Engineer: The target is a pyridoxamine 5'-phosphate oxidase family protein from Bacillota, possibly one domain of it. How does the starting minibinder sit on it?

Target sequence: MRKAEREVFGIENFYRIALSGDVIVLAFNNGEYPYVLPVNYGCELRDDNLYFYFHGALEGNKYDFIYDNAKLTFEIDCNHELIVKYDKGYCTMAYDSIIGKGVLRELKDYDEIYKALNILVKHHHKDDDFKFNPAAISRTRVFEIKATNITGKSKK

Starting design: GSENVPITPEIQALLNDAMAQVVKKSGDPQLAAEIRKDFEPVIREYLSHGKNADKDEFLDKMEAVIEKHMSRMSQKVRVVLATFAKNVALQ

Structure prediction before any mutation:
Amino acid sequence: MRKAEREVFGIENFYRIALSGDVIVLAFNNGEYPYVLPVNYGCELRDDNLYFYFHGALEGNKYDFIYDNAKLTFEIDCNHELIVKYDKGYCTMAYDSIIGKGVLRELKDYDEIYKALNILVKHHHKDDDFKFNPAAISRTRVFEIKATNITGKSKK
Amino acid sequence: GSENVPITPEIQALLNDAMAQVVKKSGDPQLAAEIRKDFEPVIREYLSHGKNADKDEFLDKMEAVIEKHMSRMSQKVRVVLATFAKNVALQ
Repeated sequence: MRKAEREVFGIENFYRIALSGDVIVLAFNNGEYPYVLPVNYGCELRDDNLYFYFHGALEGNKYDFIYDNAKLTFEIDCNHELIVKYDKGYCTMAYDSIIGKGVLRELKDYDEIYKALNILVKHHHKDDDFKFNPAAISRTRVFEIKATNITGKSKK
Repeated sequence: GSENVPITPEIQALLNDAMAQVVKKSGDPQLAAEIRKDFEPVIREYLSHGKNADKDEFLDKMEAVIEKHMSRMSQKVRVVLATFAKNVALQ
């Protein structure tokens, strides 16, 4: 029995897929070839909008592309499973994915930074009471992506 | 000495705002005063080196001040102080 590719609709379904992933791939226009940056993220559904949070070092070449109001496209894929029909001689890779557009903002407000860091921690420590040590945050910049124009896919 | 180096108006504004946030979030003006007292010489030393100042050394010292007081502060206060240190280094 063959699984069918299905378009996924609705912000709640996009959020469900986002909660399942670990890495968001960010793509920025760079003229001839795009600049591509995979990062770990946390996500939040707020007022029917999907937001992603990530952080990075204080300096680096990526900051030619990462700045306030920078536009990007993003991709998340997750829940990968190789499905094999040995008796029928075919296989397929099941997965979920979302692709969308986004606008980037650096967080400077203390309360926004605190919230974003907790969302990041919770995304990767869902069932543990890990408490981050904020001292290391003196060496990190924290960013928000507001997502728009999201399309989703579930391939089974 | 570096104790005579003035804290710039820009950094003084950042410091004042950070200390106000410590008071607001902790309810503890004495903690804020103690942290300010510990931060100021680190900031003055950093500024004394001009554009060639060592950001890593500065942040190490600021993180040590935060750790000195950690048992008396919430996660929210720790974020304020670490963010302040970052903002000074990015000036």

Analyst: The structures and outcomes here are all computed, not measured. The binder's helix 4 lies across the target's Tyr110, Ile113, Tyr114 and Phe132 and reaches Ser138. Helix 3 brings Asp56, Asp60 and Glu63 to the target's Arg139, while helix 1 meets its Tyr110 and Asp111.

Engineer: What about changing the binder's lysine 76 to proline? The lysine rests against the target's Tyr114.

Analyst: Computed binding holds steady, so the starting design remains the running best. Proline still meets Tyr114, suggesting that this contact needs no charge, though the binder's Val79 loses the target's Phe132.

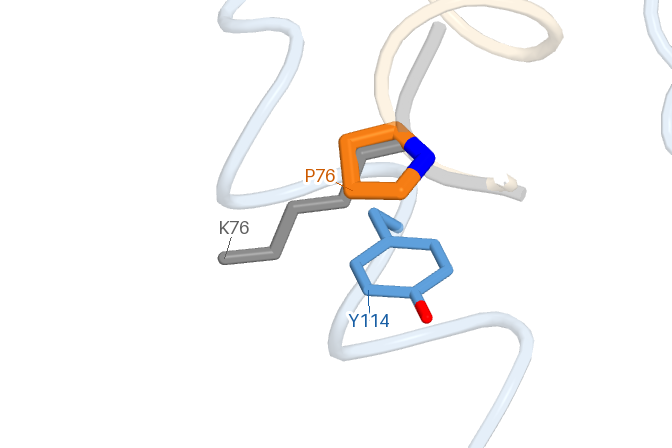
Lysine 76 to proline near the target's Tyr114, with the old side chain gray, the new one orange and the target blue. Throughout, dashed lines are the polar contacts of just the one model drawn; the description keeps to bonds found in a majority of the models.

Engineer: Take lysine 25 to histidine with methionine 70 to histidine. The lysine forms a salt bridge with the target's Asp111, and the methionine grazes its Asn133.

Analyst: That variant comes out behind in the prediction. His25 only brushes Asp111, and His70 has no lasting target contact. Histidine is shorter than lysine and mostly neutral, which may explain the loss even though the binder's Lys76 now pairs with Asp111. Either mutation could be responsible.

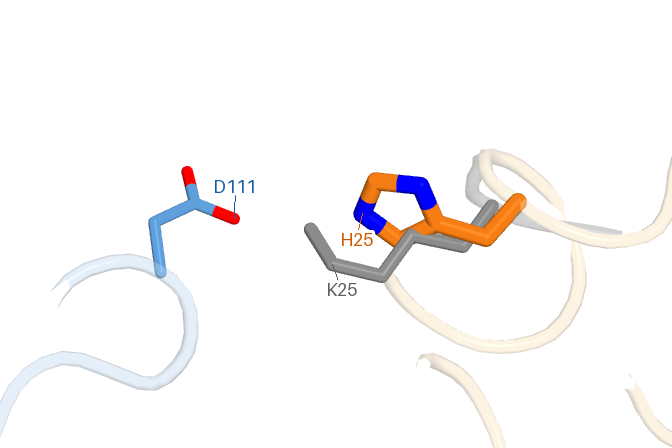
Lysine 25 to histidine, shown with the target's Asp111.

Engineer: And aspartate 56 to glutamate with lysine 86 to asparagine? Asp56 holds the target's Arg139 by a salt bridge and a backbone hydrogen bond. Lys86 lies against its Leu58 and Ser138 and bonds to its Thr140 backbone.

Analyst: The prediction is essentially unchanged, and neither is kept. Both replacements preserve those contacts, and Asn86 adds hydrogen bonds to the target's backbone at Ile137 and Arg139. Extra contacts need not improve the outcome.

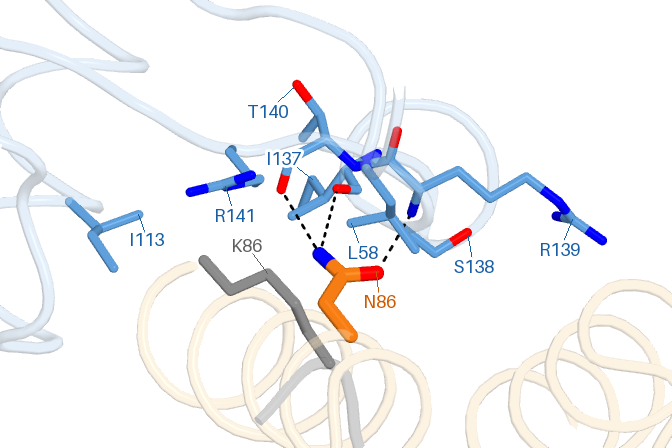
Lysine 86 to asparagine among the target's Leu58, Ile137, Ser138, Arg139 and Thr140.

Engineer: Valine 80, in helix 4, sits against the target's Tyr110. What does valine 80 to glycine do?

Analyst: Computed binding goes down sharply. The binder cannot be placed with confidence, so there are no new contacts to interpret. Removing the side chain probably leaves a gap beside the tyrosine ring and may loosen the helix.

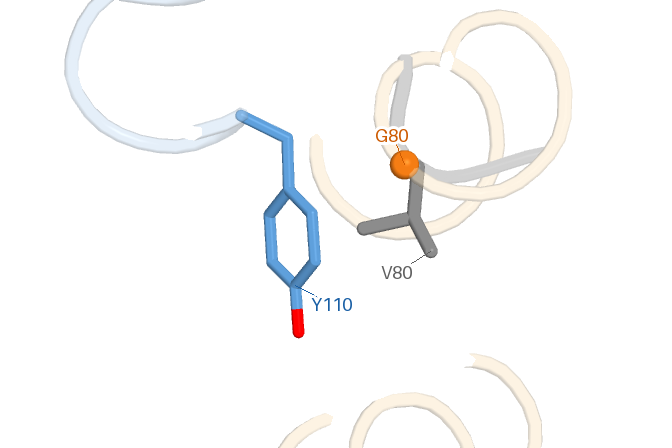
Valine 80 to glycine beside the target's Tyr110.

Engineer: Suppose the only mutation is lysine 25 to leucine, at the salt bridge to the target's Asp111.

Analyst: It is expected to reduce affinity. Leucine makes no stable contact, and the binder's Val79 slips off the target's Ile113 and Phe132. Together with the histidine variant, this suggests that Asp111 favors a long, positive partner at position 25.

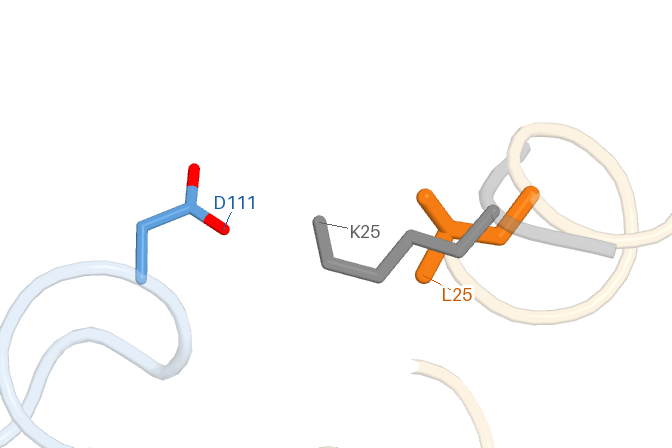
Lysine 25 to leucine, with the target's Asp111.

Engineer: How about alanine 18 to leucine, in helix 1? The alanine just skims the target's Tyr110.

Analyst: There is no clear predicted change, so alanine stays. Leucine hardly reaches the ring either, so this position seems peripheral. Elsewhere, the binder's Ile66 and Met70 pick up the target's Pro134, while Val79 loses its Ile113.

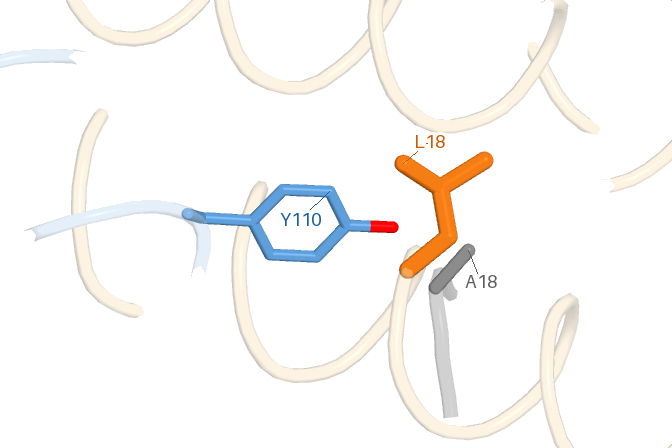
Alanine 18 to leucine near the target's Tyr110.

Engineer: Alanine 82, in helix 4, nestles against the target's Ile137 and Ser138. How does alanine 82 to leucine fare?

Analyst: The modelled interaction gets weaker. Leucine also reaches the target's Pro134 and Ala135, but the binder's Asp56 loses its hydrogen bond to the Arg139 backbone, and Val79 loses Ile113. The extra bulk probably wedges the surfaces apart.

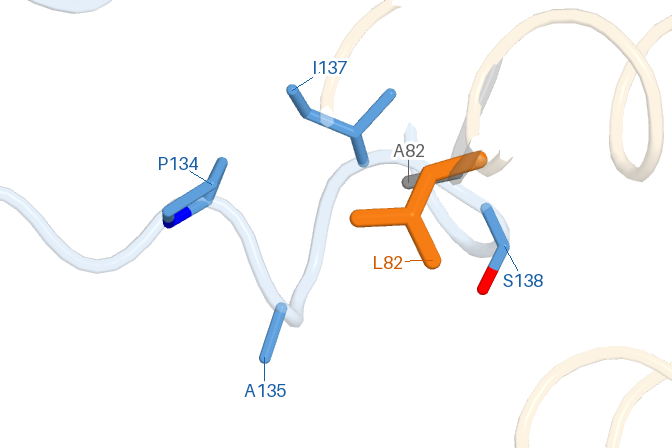
Alanine 82 to leucine against the target's Pro134, Ala135, Ile137 and Ser138.

Engineer: What happens with valine 80 to phenylalanine, where the valine meets the target's Tyr110?

Analyst: That is a large predicted loss. Phenylalanine still touches Tyr110, but the binder's Gln21 no longer does, and Val79 leaves the target's Ile113. With glycine also faring badly, the space seems to suit something about the size of valine.

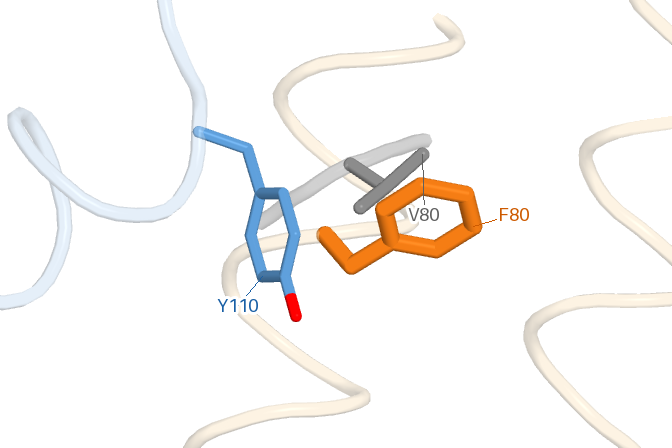
Valine 80 to phenylalanine beside the target's Tyr110.

Engineer: Consider asparagine 87 to aspartate, in helix 4. The asparagine has no consistent contact with the target.

Analyst: Computed binding goes up, and this variant becomes the running best. Aspartate makes no consistent contact either, so the contacts don't explain the gain. Longer-range attraction to the target's positive residues is one possibility.

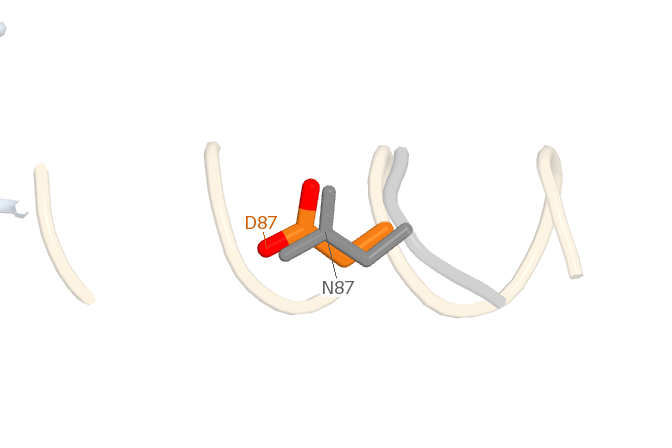
Asparagine 87 to aspartate, with no target residue close enough to be drawn.

Engineer: With Asp87 in place, Ala82 touches the target's Pro134, Ile137 and Ser138. What does alanine 82 to leucine do here?

Analyst: It falls far behind the running best in the prediction. Leucine adds the target's Ala135, but Asp56 again loses its backbone hydrogen bond, and Val79 loses the target's Ile113 and Phe132. Seeing this in both backgrounds strengthens the case for crowding.

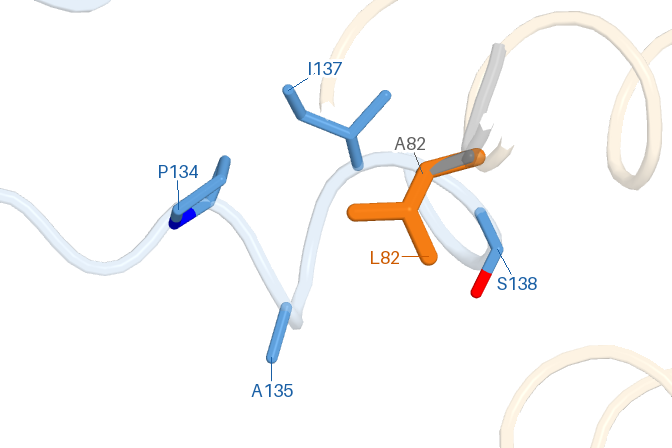
Alanine 82 to leucine in the Asp87 design, with the target's Pro134, Ala135, Ile137 and Ser138.

Engineer: What about aspartate 17 to methionine plus valine 79 to tyrosine? Asp17 grazes the target's Tyr110, and Val79 tucks against its Ile113, Tyr114 and Phe132.

Analyst: The pair is expected to reduce affinity considerably. Met17 makes no lasting contact. Tyr79 trades the target's Ile113 for Ile137 and bonds to the Phe132 backbone, while the binder's Gln75 stops resting on Phe132. The ring may be too large for this hydrophobic patch, though the two mutations cannot be separated.

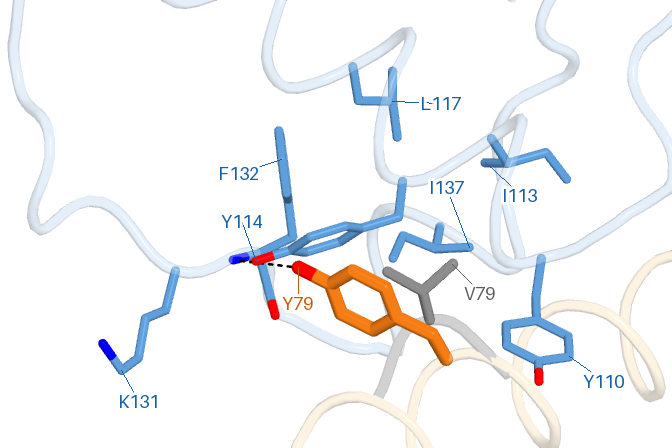
Valine 79 to tyrosine amid the target's Ile113, Tyr114, Phe132 and Ile137.

Engineer: And phenylalanine 84 to methionine? That helix 4 ring only brushes the target's Tyr110.

Analyst: It gives a predicted gain and joins Asp87 in the running best. Methionine is just as marginal at Tyr110, but the binder's Glu63, Arg78 and Val79 gain contact with the target's Pro134, Phe132 and Ile137, respectively. A more flexible side chain may let the helices settle closer.

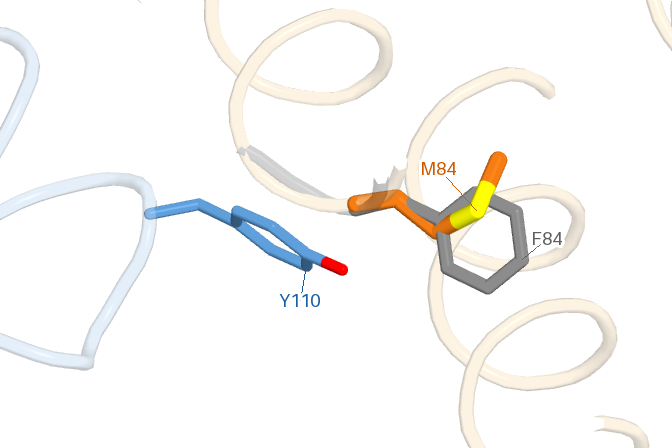
Phenylalanine 84 to methionine near the target's Tyr110.

Engineer: Take arginine 78 to valine with alanine 82 to glycine. Arg78 lies on the target's Phe132 and Pro134 and bonds to the Phe132 backbone. Ala82 meets its Pro134, Ile137 and Ser138.

Analyst: The modelled interaction gets stronger, and both are carried forward. The smaller residues make only glancing contact, but the binder's Glu67 now reaches the target's Pro134, and Thr83 reaches its Ile113, although Val79 lets go of Ile137. Less bulk may allow a closer fit, consistent with the leucine results at position 82. Neither mutation can be credited alone.

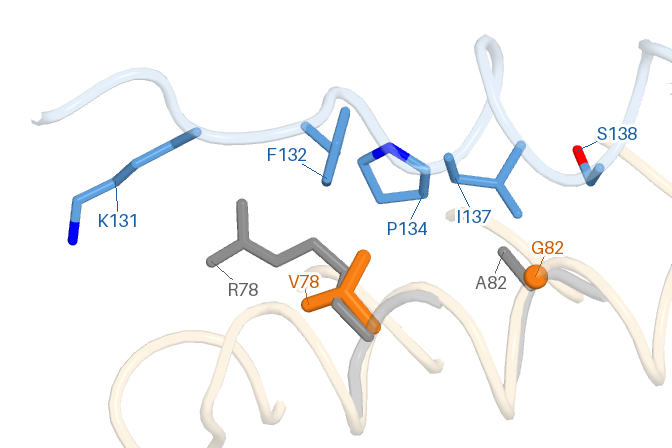
Arginine 78 to valine and alanine 82 to glycine, facing the target's Phe132, Pro134, Ile137 and Ser138.

Engineer: Met70, in helix 3, now leans on the target's Pro134. What comes of methionine 70 to glutamine?

Analyst: Computed binding stays about level, and methionine is retained. Glutamine keeps the proline contact and adds a hydrogen bond to the target's Phe132 backbone. That bond may only repay the cost of taking an amide out of water.

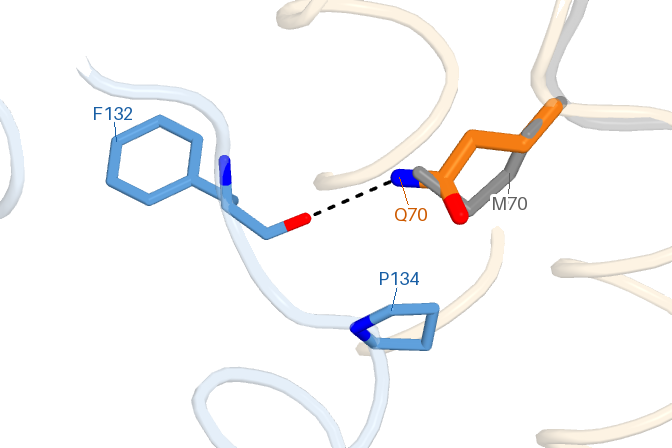
Methionine 70 to glutamine beside the target's Phe132 and Pro134.

Engineer: Lys55, in helix 3, forms a salt bridge with the target's Glu59. How about lysine 55 to glutamine?

Analyst: It makes little difference in the prediction, so the running best stands. Glutamine merely skims the target's Leu58 and Glu59, suggesting that this salt bridge contributes little.

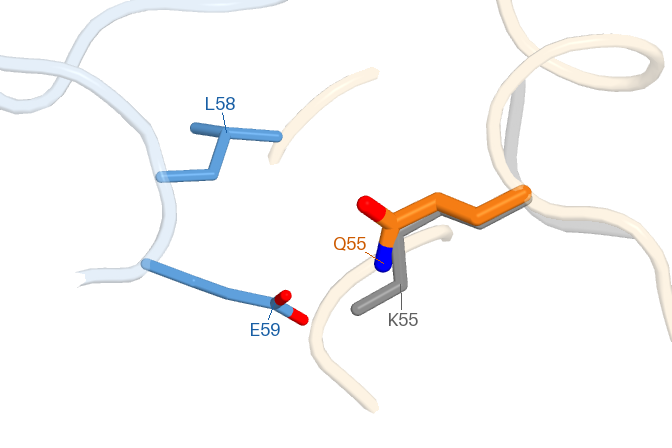
Lysine 55 to glutamine near the target's Leu58 and Glu59.

Engineer: Which design is best overall?

Analyst: The one combining asparagine 87 to aspartate, phenylalanine 84 to methionine, arginine 78 to valine and alanine 82 to glycine. It comes out far ahead of the start in the prediction, with a confidently modelled interface.

Final design: GSENVPITPEIQALLNDAMAQVVKKSGDPQLAAEIRKDFEPVIREYLSHGKNADKDEFLDKMEAVIEKHMSRMSQKVVVVLGTMAKDVALQ

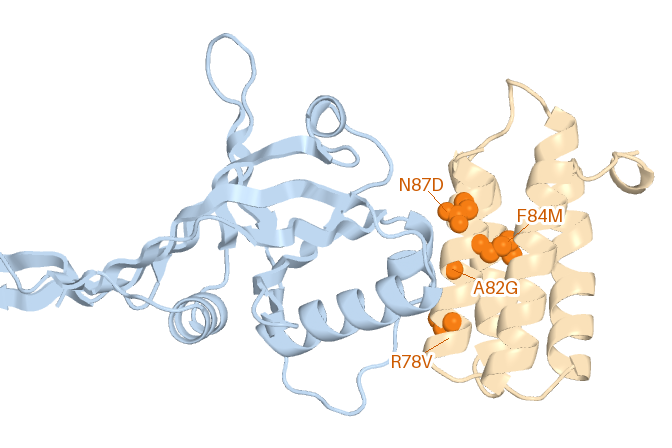
The final complex, with the target pale blue, the binder pale orange and the side chains that differ from the start as orange spheres.

Engineer: So what does this target want from a binder?

Analyst: The predictions favor compact hydrophobic side chains on helix 4, with Val79 on the target's Ile113, Tyr114 and Phe132, and Val80 on its Tyr110. They also favor valine at binder position 78 together with glycine at 82, plus methionine at 84 and aspartate at 87, though these four make little direct contact.

Around that core, the binder's Lys25 appears to need its positive charge for the target's Asp111. The acids at binder positions 56, 60 and 63 pair with the target's Arg139, although no variant tests removing them. Binder positions 18, 55, 70 and 76 tolerate at least one substitution each.

The predictions argue against leucine at 82, glycine or phenylalanine at 80, an uncharged residue at 25 and, less certainly, tyrosine at 79. Close fit seems to matter more here than added contacts.